# Reading a minibinder's interface with a Shewanella DUF4136 protein

The target is a DUF4136 domain-containing protein from Shewanella: MSRLLFLLLCGMPLYVNACGVHQDAGFSFVSEPGSLPIFERIIHERQHGTFSNLDKPEHFKLYSFTNALSKSDQQMSFSLFEAVKGHYSEILFSEMIVVQERASMPSSSDLLLISELDVLDALASKQLSWPDAKSQGLVRINGLPQDIAMLDKWFSDLFPSDRVN

The starting design is a minibinder of 71 residues: QIVTYDFSGFNVIGKRLVLKRSKDTGELYIETQYFLAFKDDKEHKEVYVLAVYEDKDTGRYHVNFGKDLNQ

Predicted complex (target, then binder):
């Protein structure tokens, strides 16, 4: 009865990290027409390890894609929407290719490529063709019908299927 | 000053289509719900929902993101 006072334990401090918790949940936004299937498909392919470039830094993926564009005689400016990241940029052709952030939502007439950098890097590395990227639902082009057709043809020519077989 | 919401850190762990009625118009619409968990959360202790519906006039998606309150 008199020995209820116990010493010990200098408790081991359990070092608890709240790693991965996002407390900024509960927001709303608007996304681009047709972007939801692209978002879903790309996340699915990432979960299954389809792209071997997941460890590659994003700026190298972007550079790989813009470098591939720079080797073409076509000079067609367009915007990019990274459907999983929710990030808008512009790819502008002048004396050189300039990539800059887009501050405003594109209009329905703006030429917009919807995808992600790992897909674009796979195109530039010839690990994915443009026809295959389209058929797999990894890319979409929004814009005026003529502009869509021109960009689609350009990318078909730039990132063709392998015909060695 | 631009705050970007990046979903690259998530896995999609479930999907549900829900038929809803607009409180404002009374019209029926389909809401697509994606259930998300952080990639490093293997036990899915924290589940989030991306609730999406299409604006018929513009074709754009309206997206609500929030923690799943029923976990």
């Amino acid at each position: 009865m008199s020995r209820l006072l116990f010493l010990l334990l200098c408790g081991m401090p359990l070092y608890v990290n709240a790693c991965g918790v996002h407390q900024d949940a509960g927001f709303s936004f608007v996304s681009e027409p047709g972007s939801l299937p692209i978002f879903e498909r790309i996340i699915h392919e990432r979960q299954h390890g389809t792209f071997s470039n997941l460890d590659k830094p994003e700026h190298f993926k972007l550079y790989s894609f813009t470098n591939a564009l720079s080797k073409s005689d076509q000079q067609m400016s367009f915007s990019l929407f990274e459907a999983v990241k929710g990030h808008y940029s512009e790819i502008l052709f002048s004396e050189m290719i300039v990539v800059q952030e887009r501050a405003s939502m594109p209009s329905s007439s703006d030429l917009l490529l919807i995808s992600e950098l790992d897909v674009l890097d796979a195109l530039a590395s010839k690990q994915l063709s443009w026809p295959d990227a389209k058929s797999q639902g990894l890319v979409r082009i929004n814009g005026l019908p003529q502009d869509i057709a021109m960009l689609d043809k350009w990318f078909s020519d730039l990132f063709p299927s392998d015909r060695v077989n | 000053q631009i705050v970007t919401y990046d979903f690259s850190g998530f896995n999609v762990i479930g999907k549900r289509l829900v038929l809803k009625r607009s409180k404002d118009t009374g019209e029926l619409y389909i809401e697509t719900q994606y259930f998300l968990a952080f990639k490093d959360d293997k036990e899915h202790k924290e589940v989030y929902v991306l609730a999406v519906y299409e604006d018929k006039d513009t074709g754009r998606y309206h997206v609500n993101f929030g923690k799943d309150l029923n976990q």

The site brings together a strand, a helix and nearby loops. The binder's fourth strand pairs with the target's backbone at Phe27, Phe29 and Ser31. The face of its sheet meets the target helix running from Ser35 to Gln47, and its N-terminal loop lies beside the target's Val84 and Lys85.

All structures here are computed, and every verdict on binding is a prediction drawn from those models, not a measurement. Each mutant is made from the best design so far and compared with it.

## The paired strand and the N-terminal loop

What happens with V63A, which trims a fourth-strand valine that rests on the target's Phe29 and hydrogen-bonds to its backbone?

The mutant is a better predicted binder and becomes the best design so far. Ala63 keeps both the backbone bond and the packing, so a methyl group appears sufficient here. The contacts do not explain the gain.

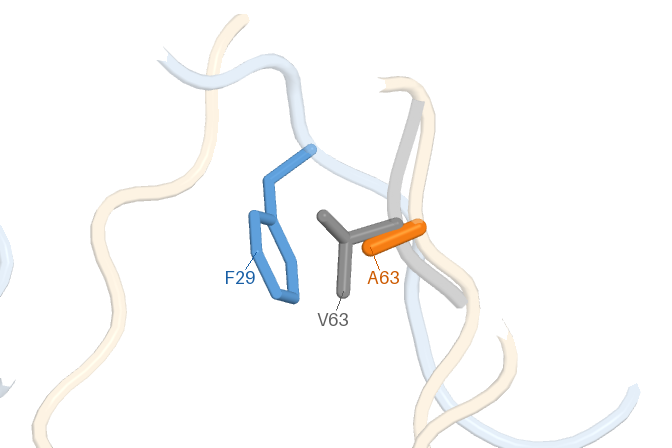
V63A beside the target's Phe29, with the old side chain in gray, the new one in orange and the target in blue. These views use one predicted model apiece and draw its polar contacts as dashes; the text counts only contacts that most of the models share.

What about K20I+G59V, where the binder's Lys20, on the first strand, has no lasting target contact and its Gly59, on the fourth, only grazes the target's Pro33 and Gly34?

The pair is predicted to bind far worse and is dropped. No reliable bound arrangement emerges. Losing a charge or crowding a glycine site might disturb the binder's sheet, but neither swap can be blamed alone.

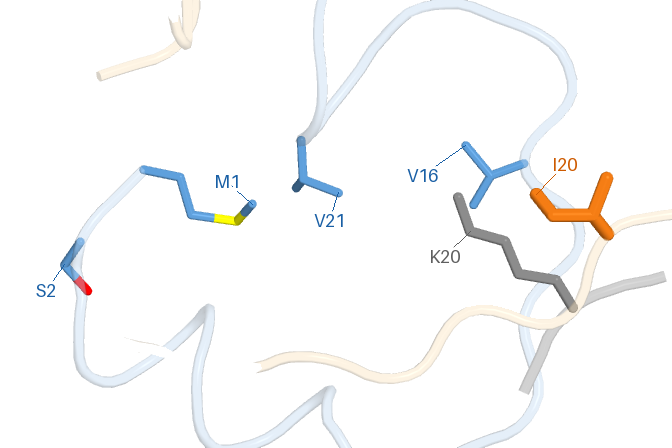
The K20I swap, with target residues Met1, Ser2, Val16 and Val21.

The binder's Phe7 reaches from the N-terminal loop to the target's Phe29 and Phe39, while its backbone bonds to that of the target's Val84. How does F7V fare?

It is predicted to be strongly deleterious, so Phe7 stays. The mutant cannot be placed on the target with confidence. Valine is still hydrophobic, but it is probably too short to bridge the target's aromatic rings.

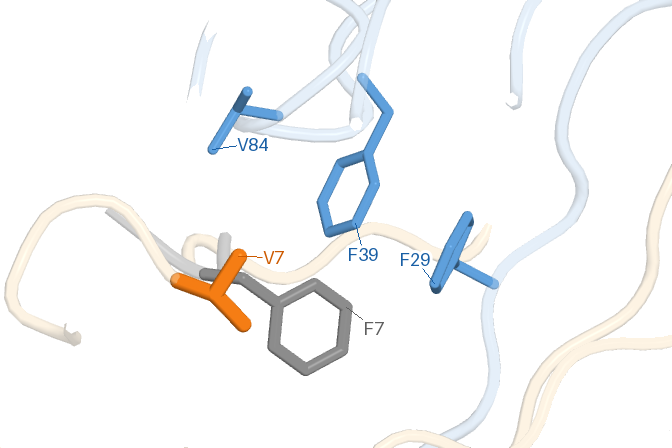
F7V with the target's Phe29, Phe39 and Val84.

On the fourth strand, the binder's Tyr61 pairs with the backbone of the target's Ser31 and lies against Ser31, Glu32, Gly34, Ser35 and Leu36. What does Y61V do?

It gives a poorer predicted binder and is set aside. The binder shifts, and Val61 retains the backbone bond but touches only the target's Ser31 and Leu36. The broad ring likely covers the turn from strand into helix in a way valine cannot.

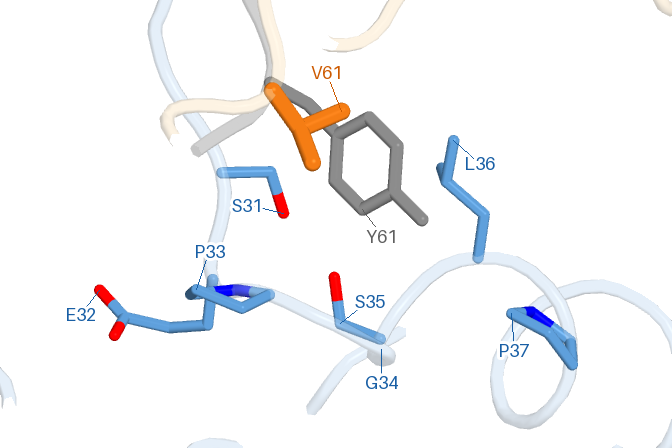
Y61V along the target stretch from Ser31 to Pro37.

## The helix face and the margins of the sheet

Val12, on the binder's first strand, leans on the target's Ile43 and hydrogen-bonds through its backbone to Gln47. What comes of adding a carbon with V12I?

This mutant is predicted to bind better, and the swap is carried forward. Ile12 preserves those interactions and also reaches the target's Glu40. The extra coverage of the helix is a plausible source of the gain.

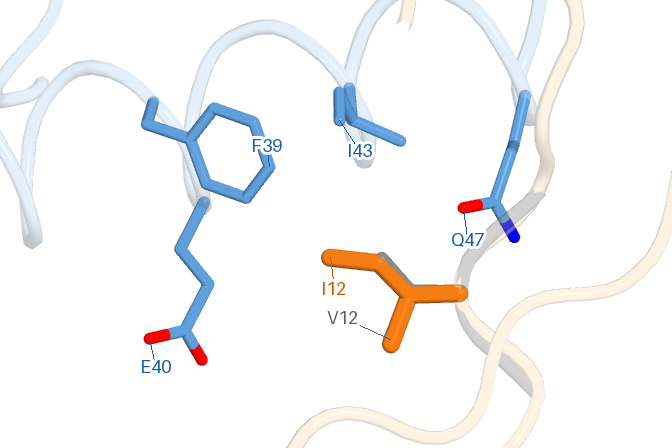
V12I with the target's Phe39, Glu40, Ile43 and Gln47.

And N64Q, which lengthens a fourth-strand asparagine that hydrogen-bonds to the target's Ser28?

The swap is predicted to be neutral and is not kept. The binder moves, the hydrogen bond disappears, and Gln64 merely brushes the target's Phe27 and Ser28. That bond seems to contribute little, perhaps because water can satisfy the same groups.

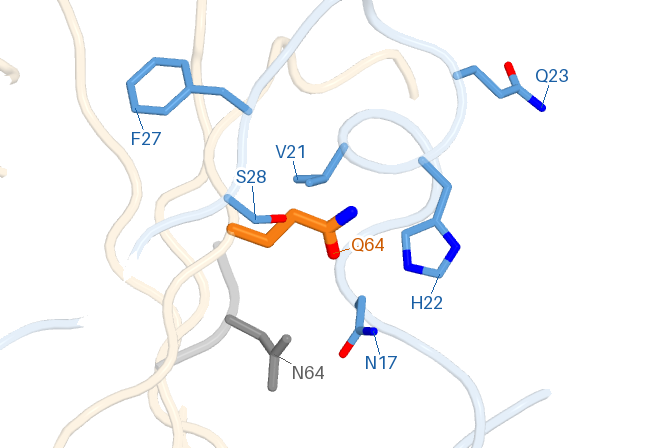
N64Q among target residues including His22, Gln23, Phe27 and Ser28.

Phe38, on the binder's second strand, makes no consistent target contact in the best design so far. What follows when F38S removes its ring?

Predicted binding is about the same, and Phe38 remains. Serine finds no regular partner either, which suggests that this position lies outside the working interface.

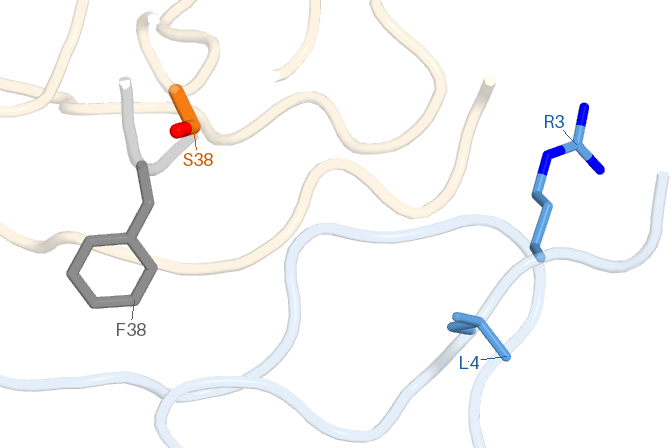
F38S with the target's Arg3 and Leu4.

## The loops and the rim of the site

The binder's Asp6 sits in the N-terminal loop against the target's Lys85. What should we expect of D6V?

The mutant is a far poorer predicted binder and is discarded. Its model settles on no trustworthy complex. An acidic group suits the neighborhood of a lysine, although no salt bridge is seen, and aspartate can also support loop shapes that valine disfavors. Either effect could matter.

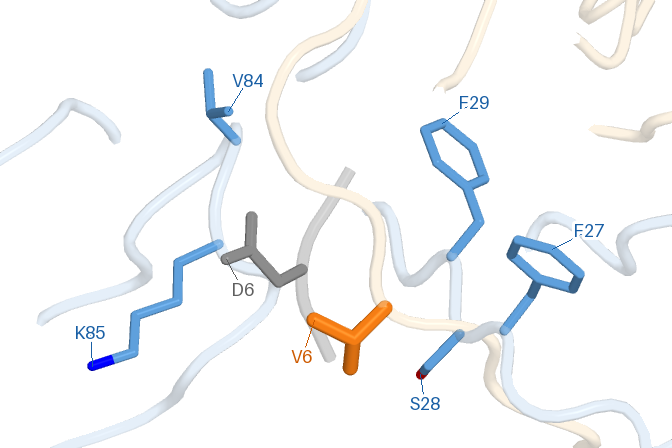
D6V with target residues Phe27, Ser28, Phe29, Val84 and Lys85.

How about reversing a charge with R16E, at a first-strand arginine that just skims the target's Val21?

The reversal is predicted to be neutral, so the design keeps Arg16. The binder repositions, and Glu16 has no persistent contact with the target. The sign of the charge here appears unimportant.

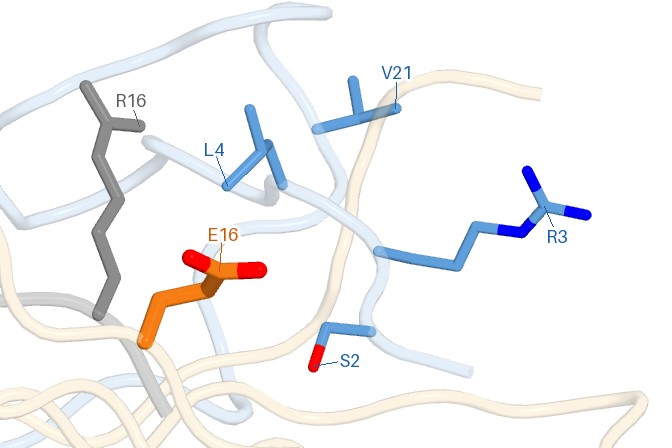
R16E with the target's Ser2, Arg3, Leu4 and Val21.

The binder's Gly59 makes only glancing contact with the target's Glu32, Pro33 and Gly34. What does G59I bring?

It is predicted to bind worse and is not adopted. Ile59 hardly meets the target's Pro33, and the binder slides: its Phe7 gains contact with the target's Val84, while its Tyr61 loses the target's Ser35. Glycine may allow a close fit that branched side chains hinder. That would agree with K20I+G59V, without establishing the cause of that larger loss.

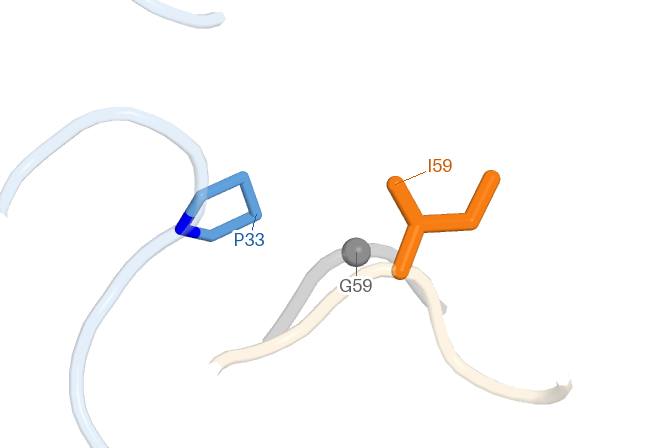
G59I beside the target's Pro33.

Near the binder's C-terminus, the loop residue Leu69 touches the target's His22 and Asp24 and shares a backbone hydrogen bond with His22. Where does L69P leave us?

It leaves predicted binding essentially unchanged, and Leu69 is retained. Pro69, which has no backbone amide hydrogen to donate, holds none of those contacts. The tail's grip on the target is therefore probably dispensable.

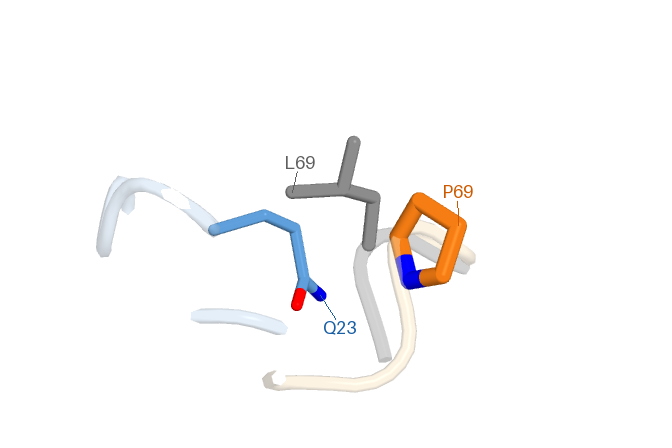
L69P with the target's Gln23.

## The helix and its flanking loops

Val52, on the binder's third strand, presses against the target's Leu36. What is the effect of V52A?

The swap is predicted to be beneficial and joins the best design so far. Ala52 still touches Leu36, and now the binder's Thr32 does too. The smaller side chain may let this target leucine settle deeper against the sheet.

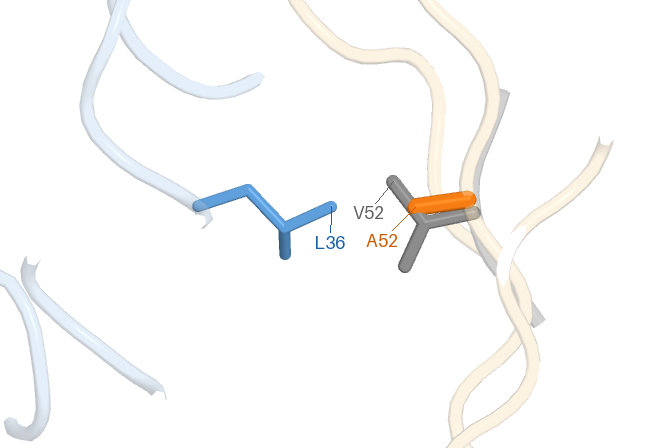
V52A beside the target's Leu36.

Return to the binder's Asp6, still resting on the target's Lys85. How does D6R compare?

This mutant is predicted to bind far worse, so Asp6 stays. Arg6 finds no stable partner, and the binder changes position. Its Phe10 picks up the target's Leu36 and Phe39, and its Ile12 picks up Leu36, but its Ile2 leaves the target's Tyr88, Ser104 and Met105. Repulsion from Lys85 may contribute. Since uncharged valine also fares badly, the loss of aspartate itself is the likelier shared cause.

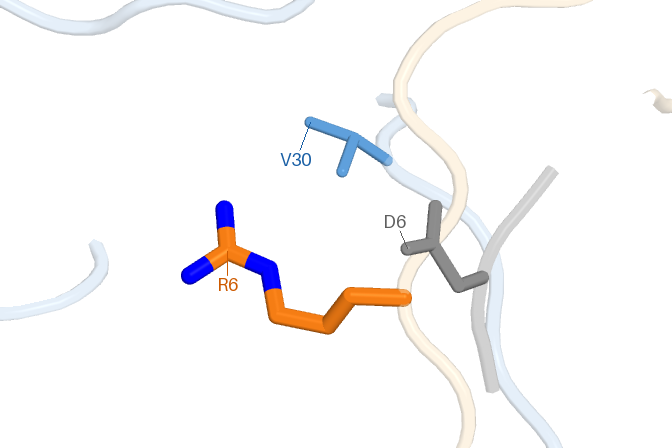
D6R with the target's Val30.

The binder's Ile12 touches the target's Glu40 and Ile43 and bonds to Gln47, while its Ala63 pairs with and rests on the target's Phe29. What happens with I12L+A63V?

The result is a better predicted binder, and both swaps are carried forward. Leu12 keeps only the backbone bond to Gln47, and Val63 makes the same contacts as alanine. Elsewhere, the binder's Thr4 gains the target's Gly86, and its Tyr61 gains Ser31 and Glu32. Its Tyr5 loses the target's Lys85 and Gly86, and its Leu50 loses Phe29.

This mixed exchange offers no clear explanation, and neither swap can take the credit alone. Valine returns where alanine was favored earlier, so the preference at position 63 may depend on its surroundings, or Leu12 may outweigh a cost.

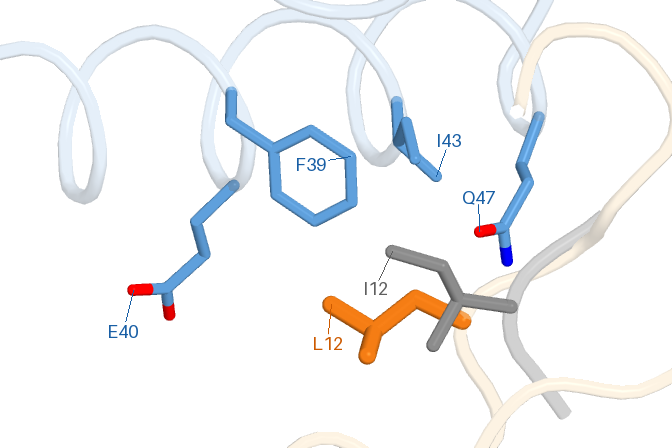
The I12L swap, with the target's Phe39, Glu40, Ile43 and Gln47.

The binder's Phe7 engages the target's Phe29, Phe39 and Val84. Its fourth-strand Arg60 lies on the target's Val30, Ser31 and Pro33, forms a salt bridge with Glu32 and bonds to the backbone of Pro106. What does F7D+R60L do?

Together the swaps are predicted to be severely deleterious, and neither is kept. The model yields no dependable placement. A charge among aromatic rings and the loss of a salt bridge are both plausible costs. F7V suggests that losing the ring could suffice, so Arg60's own importance remains uncertain.

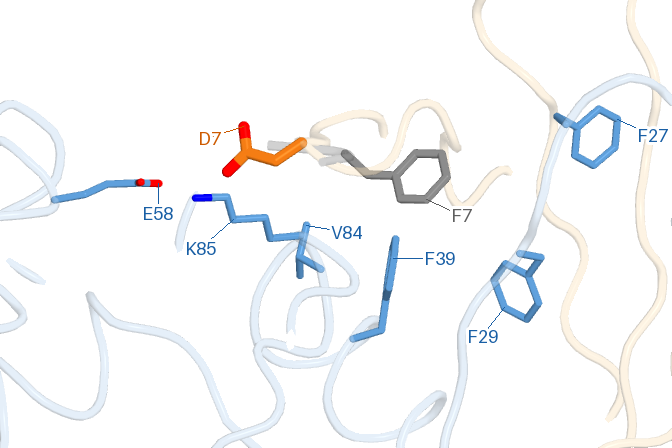
The F7D swap, with target residues including Phe27, Phe29, Phe39 and Val84.

Lys15, on the binder's first strand, lies along the target's Glu40 and forms a salt bridge with it. What is the verdict on K15A?

It is a much poorer predicted binder, and Lys15 stays. No convincing complex is modeled. Alanine offers neither the charge nor the reach of lysine, and it probably leaves Glu40 facing the binder without a countercharge.

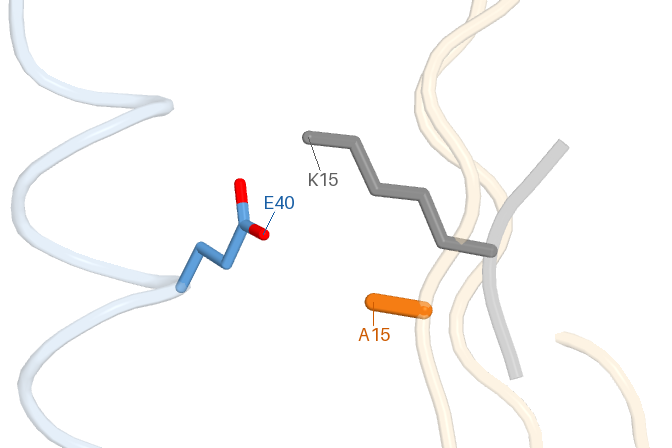
K15A with the target's Glu40.

## The interface as a whole

The best design overall is the one produced by I12L+A63V: QIVTYDFSGFNLIGKRLVLKRSKDTGELYIETQYFLAFKDDKEHKEVYVLAAYEDKDTGRYHVNFGKDLNQ

It differs from the start by V12L+V52A, since position 63 has returned to valine, and it is predicted to bind far better than the starting design.

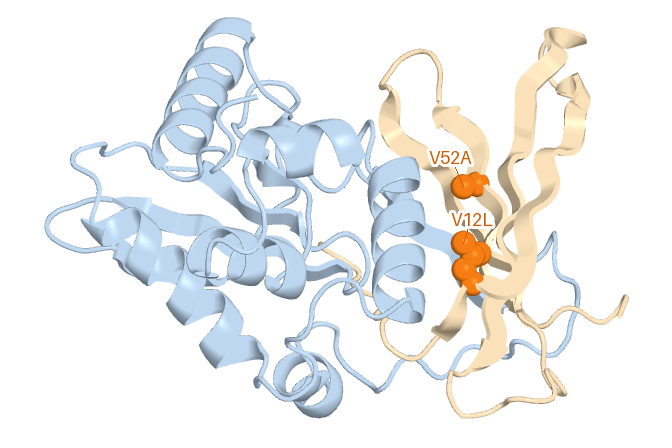
The whole final complex, with the target in pale blue, the binder in pale orange and the side chains that differ from the start as orange spheres.

What, then, does this target want? In the binder's N-terminal loop, the predictions favor aspartate at position 6 beside the target's Lys85, and a large aromatic residue at 7 against the target's Phe29 and Phe39. Opposite the helix, they favor lysine at 15 to pair with the target's Glu40, and a small side chain at 52 over its Leu36. At binder position 12, isoleucine is preferred to valine, and leucine does well in combination with Val63.

Along the fourth strand, the favored designs maintain backbone pairing through binder positions 61, 63 and 65, with a broad ring at 61, alanine or valine at 63, and glycine at 59. They also retain Arg60 opposite the target's Glu32, although it is never tested alone. Binder positions 16, 38, 64 and 69 each tolerate the swap tried there.

The predictions argue against shrinking the binder's rings at 7 and 61, placing a hydrophobic or positive residue at 6, adding branched bulk at 59, or cutting back the lysine at 15.